A single tryptophan occurs in the HTH gntR-type domain-containing protein from Alphaproteobacteria, and it lies in a largely helical site that mixes nonpolar and charged side chains. That site was the target of a 94-residue minibinder. All structures and binding outcomes described here were computed, not measured.

Target sequence: MESDTDKTQAESAAAEIRTLILNGAFLPGQPLRQEALSDQLSISRTPLRHALQELAGEGLVEATGYKGARVAKPDQRMVDDLFDMRLLLEPLALQSAFGHHTKLDFAVAEMALDAAEAEREPAKLSKLNWDFHYALYRPSNRQTLLRTIEQLNKASALAEVIASSIVVRPEKSADEHRKLLQACRNEDEAGAIAILSEHLRLAYHDVRKGK

Starting binder: DDDLDDIDFDDVDFDAPAAFLKDGKLYVIHDGQLLIFNLKDGKIELIAFLSPYMPGDITKSDSSLVVSVKDVYDYFGKSFFKDEDALKAFLASL

Predicted starting complex, target first:
């Protein structure tokens, strides 16, 4: 039986490696060698192997046979699949959440947007983007749906970070998020769904152009 | 500013739902997030949250949001308390 300490170490290692990938310290296609990473992160190989498995499940790492792994390289087919699913599932989650939002849901969403305006680090921006959307979807109470959307967003994150370094949209994306939040506050379900769907289509377009 | 910045959140277990009081603050782990509230002068103020995406990196508010017991109960209280009165009693147990 795996100890609670090993599970926590694996989760912390996965988060740290995710940050390194999204910030460009580990480049797309870069080999990830367990011995070197174990030394670098000062953790044992067991929690590290679990961390790499988690990241592979998220699409940030590719397993390359026995003991081999590398940072994923987003490709067009993967991007198309991810956004096709997100365009169906995220509006469903938002629709399911409508009528159940609380002041705290809006407060958390707004805190994420405010923090993002001052933030420049790609990994932190990716986190804040998810925190914003999750706050709006969480009241759906559709746990399997929410976990699935989270996984799709994590798998999209690298491609979206690469695209935003090529296609400059930070002010437009912030505007889209604030309009979405306001529509939710105003209990405008149809408007919120339309804004969310267009926001996702624009992100998808940017990722396709950024290769 | 001096109390949250000094706390190490790297070891938060987001899979273990919890609600506890410490040093005039309410800490709630619910639905994969940690929310932090100030409890002062009979007010409940949401001041920060943390998610598991990047451990130890809290998101703080520059302006506090005062919320009611009902707001807190609607968000997470049903998972921990029978009704709003039970939550009120818990908050008063300081």
């Amino acid at each position: 039986m795996e100890s609670d300490t090993d599970k926590t170490q694996a989760e912390s290692a996965a988060a740290e490696i995710r940050t390194l990938i999204l910030n460009g310290a580990f480049l797309p296609g870069q080999p990830l060698r367990q011995e070197a990473l174990s030394d670098q992160l000062s953790i044992s190989r067991t929690p590290l192997r679990h961390a790499l498995q988690e990241l592979a499940g998220e699409g940030l790492v590719e397993a390359t046979g026995y003991k081999g792994a590398r940072v994923a390289k987003p490709d067009q087919r993967m991007v198309d699949d991810l956004f096709d699913m997100r365009l169906l599932l995220e509006p469903l989650a938002l629709q399911s959440a409508f009528g159940h939002h609380t002041k705290l849901d809006f407060a958390v969403a707004e805190m994420a947007l405010d923090a993002a305006e001052a933030e420049r680090e790609p990994a932190k921006l990716s986190k804040l983007n998810w925190d914003f959307h999750y706050a709006l979807y969480r009241p759906s109470n559709r746990q399997t749906l929410l976990r699935t959307i989270e996984q799709l967003n994590k798998a999209s994150a690298l491609a979206e970070v690469i695209a935003s370094s090529i296609v400059v949209r930070p002010e437009k994306s912030a505007d889209e998020h604030r309009k979405l939040l306001q529509a939710c506050r105003n209990e405008d379900e149809a408007g919120a769904i339309a804004i969310l769907s267009e926001h996702l289509r624009l992100a998808y377009h940017d990722v396709r152009k950024g290769k | 500013d001096d109390d949250l910045d000094d706390i190490d959140f790297d070891d938060v277990d987001f899979d273990a739902p919890a609600a506890f009081l410490k040093d005039g603050k309410l800490y709630v782990i619910h639905d994969g997030q940690l929310l932090i509230f100030n409890l002062k002068d009979g007010k409940i103020e949401l001041i920060a949250f943390l998610s598991p995406y990047m451990p130890g990196d809290i998101t703080k508010s520059d302006s506090s949001l005062v919320v009611s017991v009902k707001d807190v109960y609607d968000y997470f209280g049903k998972s921990f308390f029978k009704d709003e009165d039970a939550l009120k009693a818990f908050l008063a147990s300081l």

Every mutation was made in the binder, and each mutant was built on the running best and compared with it.

## Mutant 1: D71P

Binder D71, in the second helix, rested against target K103. Proline there was predicted to be very harmful, and no reliable pose emerged. Lacking a backbone NH, proline may have distorted the helix. The mutation was dropped.

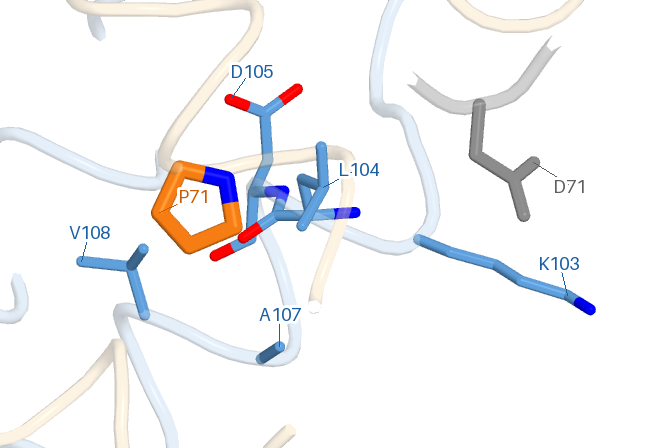
D71P is overlaid on the earlier pose near target K103 and L104, with the old side chain gray, the new one orange and target residues blue. Only one of the repeated predictions is pictured each time, with dashes for its possible hydrogen bonds; the discussion ignores those that don't recur across predictions.

## Mutant 2: Q33F+Y75F

Binder Q33, on the third strand, touched target Y134, while Y75, in the second helix, lay against target L104, D105 and R138. Computed binding went up, and this mutant became the running best.

F33 kept Y134 and also reached target V108, A135 and R138, whereas F75 retained the tyrosine's partners. Elsewhere, binder D57 gained a salt bridge to target K124, and binder D15 lost one to target K7. The ring at 33 plausibly covered nonpolar surface better than glutamine had, but neither mutation was tested alone.

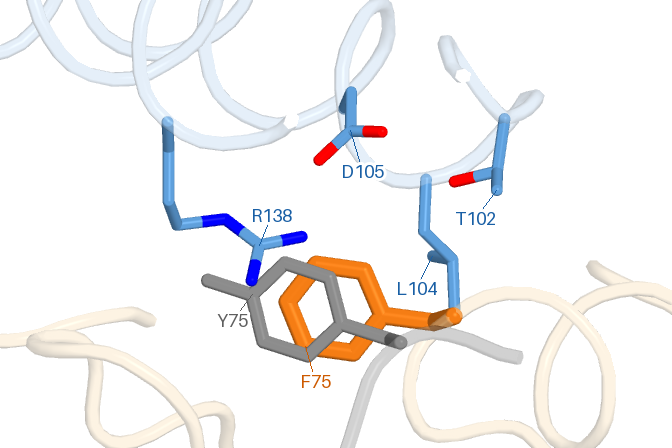
Y75F is shown with target L104, D105 and R138.

## Mutant 3: G32E+M54S+L65M

All three positions lay in loops. G32 grazed target Y134, M54 lay across target A123, K124 and K127, and L65 touched target M111. The mutant was much less likely to bind, by the model, and was discarded.

E32 met Y134, S54 kept only K127, and M65 moved to target A107. The salt bridge from binder D57 also vanished. Weaker loop packing or the loss of glycine's backbone freedom could have contributed.

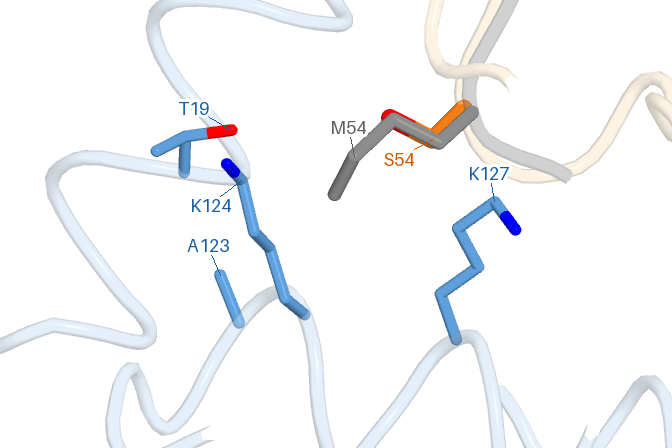
M54S is shown with target A123, K124 and K127.

## Mutant 4: L65K

The binder's loop leucine had target M111 as its partner. Lysine was predicted to be harmless but no improvement, so it was not kept. K65 lay against target A107 and E110 and formed salt bridges with E110 and D114. Exposed charge pairs often barely repay the cost of shedding water, which may explain the even result.

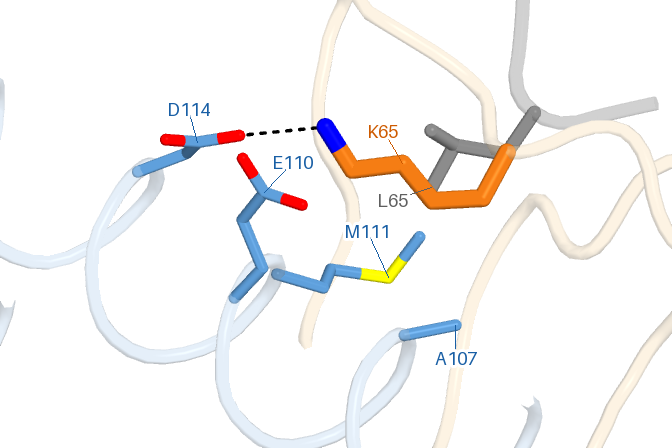
L65K is shown with target A107, E110, M111 and D114.

## Mutant 5: D57Y

Binder D57, in a loop, paired with the charge of target K124 and touched K127. Tyrosine was predicted to stabilize the complex and joined the running best. The salt bridge was gone, but Y57 packed against both lysines. Lysine has a long hydrocarbon stem, and covering it with a ring was apparently worth more than pairing with its tip.

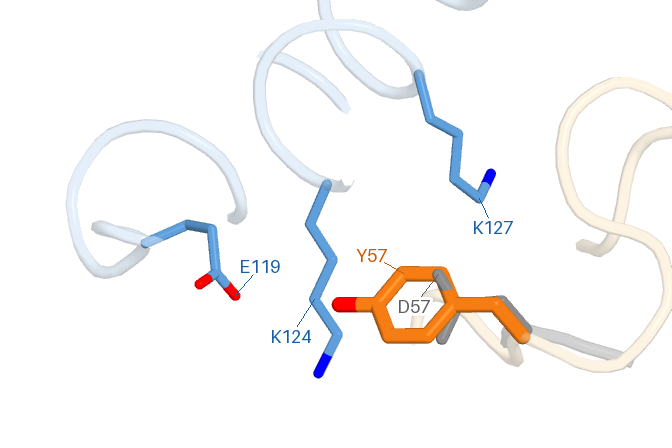
D57Y is shown with target K124 and K127.

## Mutant 6: V12I+I44F+T59F

Neither V12, in a loop, nor I44, on the fourth strand, touched the target consistently, while loop residue T59 hydrogen-bonded to target K127. Computed binding fell sharply, leaving no dependable pose, and the mutant was set aside. Phenylalanine at 59 could not make that bond and may have crowded the interface, although the other enlarged side chains could have disturbed the binder's fold.

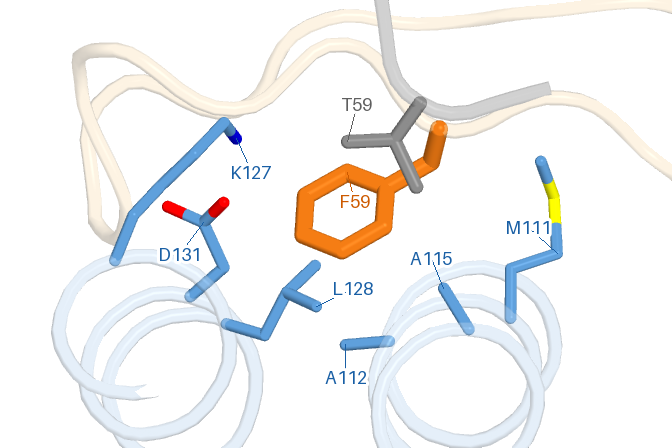
T59F is overlaid on the earlier pose near target K127, L128 and D131.

## Mutant 7: F49M

F49, on the binder's fourth strand, sat against target V108, M111, A112 and D131. Methionine was predicted to destabilize the complex greatly and was not adopted.

M49 held only V108 and M111, and the pose shifted. Despite some new contacts near target K103 and L104, binder D31 lost its backbone hydrogen bond to target Y134. The broad, rigid ring had probably seated the binder in a way that a flexible chain could not.

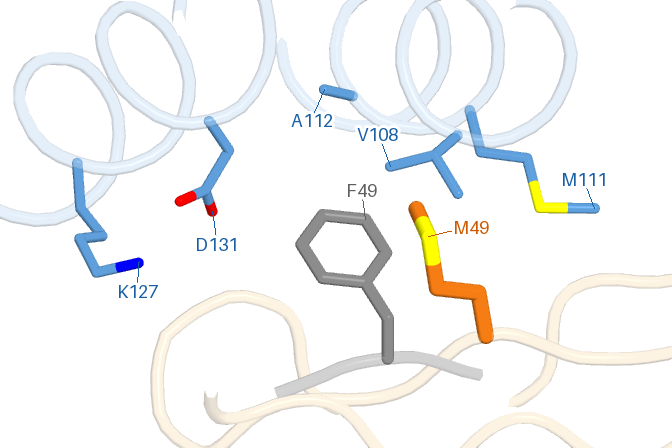
F49M is shown with target V108, M111, A112 and D131.

## Mutant 8: F37K+Y57G+T59A

F37, on the third strand, covered target L104. Y57 lay on the target's K124 and K127, and T59 hydrogen-bonded to the latter. Together the mutations were predicted to be severely harmful and were rejected. The model found no convincing pose. Removing both rings and the threonine hydroxyl, while putting a charge beside a leucine, offered several possible causes.

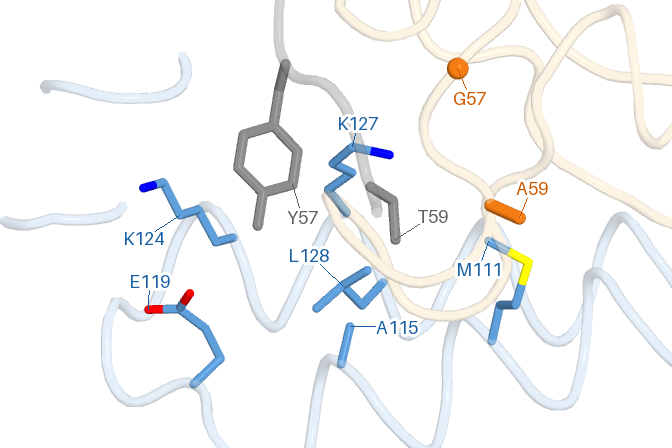
T59A and Y57G are overlaid on the earlier pose near target K124, K127 and L128.

## Mutant 9: T59Y+V67K

T59 supplied its hydrogen bond to target K127, and loop residue V67 brushed target L104. By the model, this pair was far less likely to bind, and it went no further. The binder could not be placed with confidence. Tyrosine may have been too bulky, or lysine ill suited to the surface near target K103 and L104.

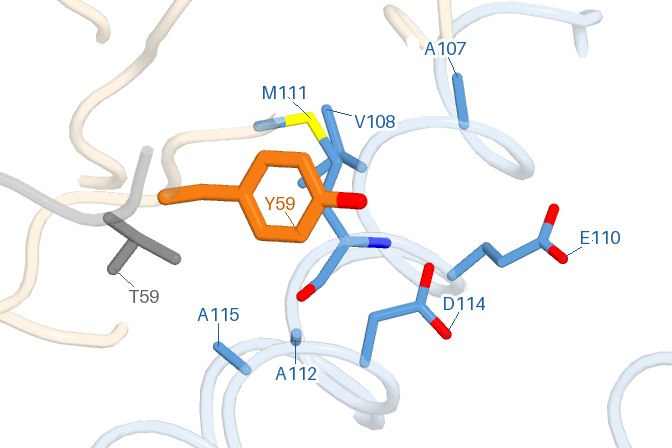
T59Y is overlaid on the earlier pose near target V108, M111 and A115.

## Mutant 10: L65K

L65, still touching target M111, was changed again, now with Y57 present. Computed binding stayed level, and leucine was retained. K65 reached target A107 and bridged to E110, while binder S63 hydrogen-bonded to target D114. As before, the added polar contacts brought no net gain.

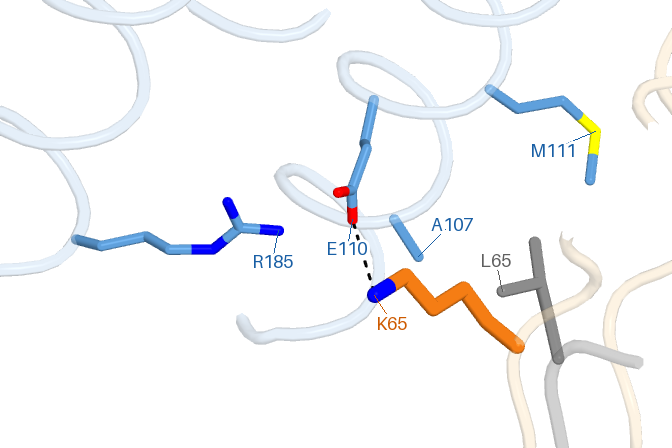
L65K is shown with target A107, E110 and M111.

## Mutant 11: M54G

Binder M54 spanned target A123, K124 and K127. With glycine, computed binding went down, so methionine stayed. G54 only skimmed K127, and neighboring Y53 lost its hydrogen bonds to target R18 and S126. That spreading effect suggested that glycine had loosened the loop.

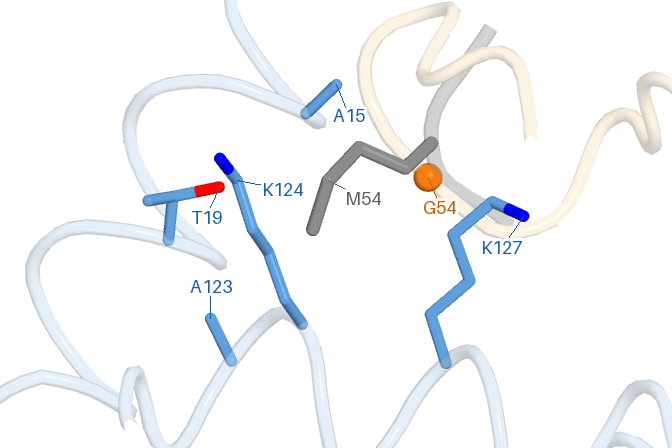
M54G is shown with target A123, K124 and K127.

## Mutant 12: S61A+D62T+L65K

In one binder loop, S61 and L65 touched target M111, and D62 lay at the fringe of target D114. The combination was predicted to be helpful and became the running best.

A61 and K65 both packed against M111, K65 bridged to target E110, and T62 remained marginal. Because L65K alone had been neutral, the gain probably required one or both of the other mutations. Alanine may have suited the methionine better than serine, and threonine removed a negative charge near D114.

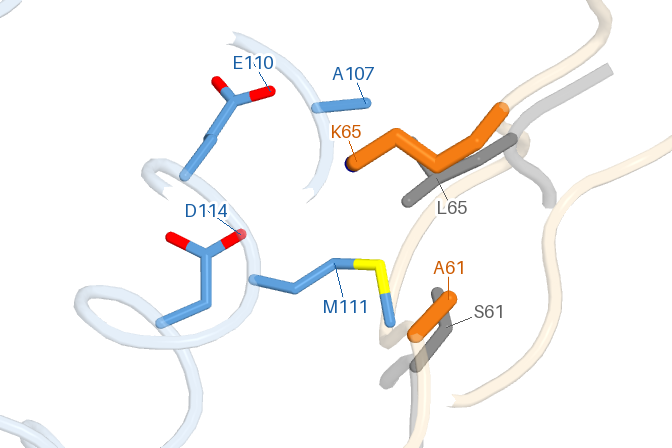
L65K and S61A are shown with target E110, M111 and D114.

## Mutant 13: K65N

Binder K65 bridged to target E110 and leaned on M111. Asparagine left predicted binding essentially unchanged, and lysine was kept. N65 lost the bridge and hardly reached M111, further evidence that this charge pair contributed little.

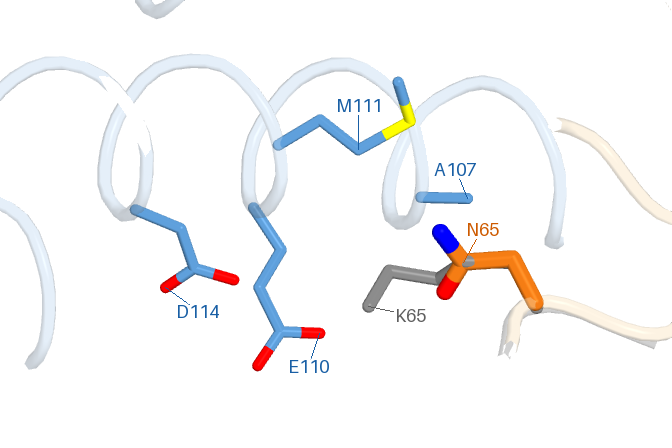
K65N is shown with target E110 and M111.

## Mutant 14: Y53T

Loop residue Y53 made a backbone hydrogen bond with target R18, hydrogen-bonded to S126, and lay against S126, K127, K154 and the tryptophan, W130. Threonine was predicted to be harmless, though it did not displace the running best. T53 touched only K127, and binder T59 lost its hold on target K127 and L128. The contacts did not explain why such losses cost so little.

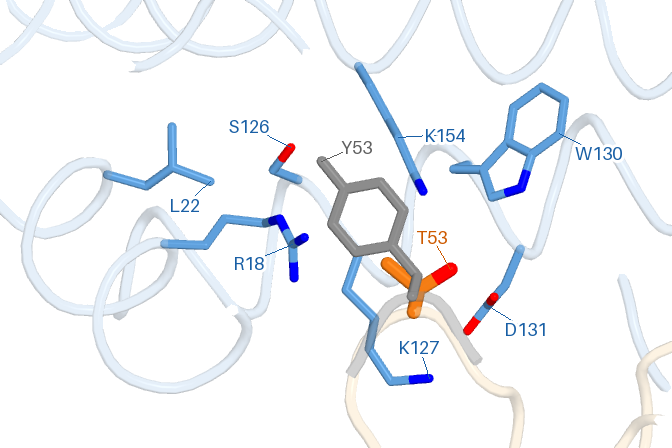
Y53T is shown with target R18, S126, K127, W130 and K154.

## Mutant 15: M54D+S79K

M54 rested on target A123, K124 and K127, while loop residue S79 had no lasting target contact. Computed binding held about steady, and neither mutation was carried forward.

D54 touched only K127, and K79 stayed clear of the target. Methionine's wider packing was therefore dispensable in this setting. Aspartate may have suited the nearby lysines while restraining the backbone more than glycine did.

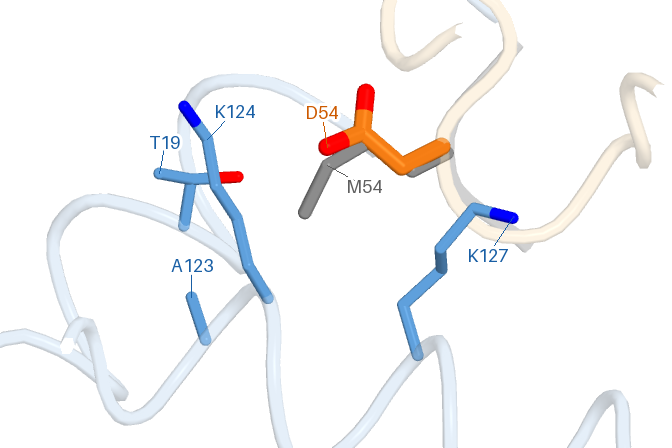
M54D is shown with target A123, K124 and K127.

## What the predictions favored

The best design overall was mutant 12, carrying Q33F+D57Y+S61A+D62T+L65K+Y75F. It had a confidently modelled interface and was far more likely to bind than the starting design, by the model.

Final binder: DDDLDDIDFDDVDFDAPAAFLKDGKLYVIHDGFLLIFNLKDGKIELIAFLSPYMPGYITKATSSKVVSVKDVYDFFGKSFFKDEDALKAFLASL

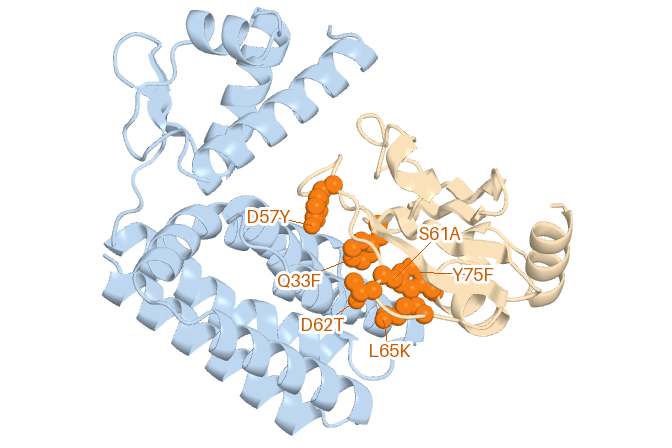
The final complex is shown with the target pale blue, the binder pale orange and the mutated side chains as orange spheres.

The predictions favored aromatic packing on this target. The clearest cases were phenylalanine at binder position 49, over target V108 and M111, and tyrosine at 57, along target K124 and K127. Phenylalanines at 33 and 75, helpful as a pair, joined F37 in covering the surface formed by target L104, V108, Y134 and R138. Binder D31 and S51 supplied polar contacts to target Y134, R138 and D131, although neither was varied.

Near target M111 and D114, the favored loop had small, uncharged residues at 61 and 62, while position 65 accepted leucine, lysine or asparagine. Position 53 also tolerated a smaller side chain. The model disfavored proline at 71, methionine at 49 and glycine at 54. Threonine remained the cautious choice at 59, since every replacement came with a large predicted loss, though always alongside other mutations.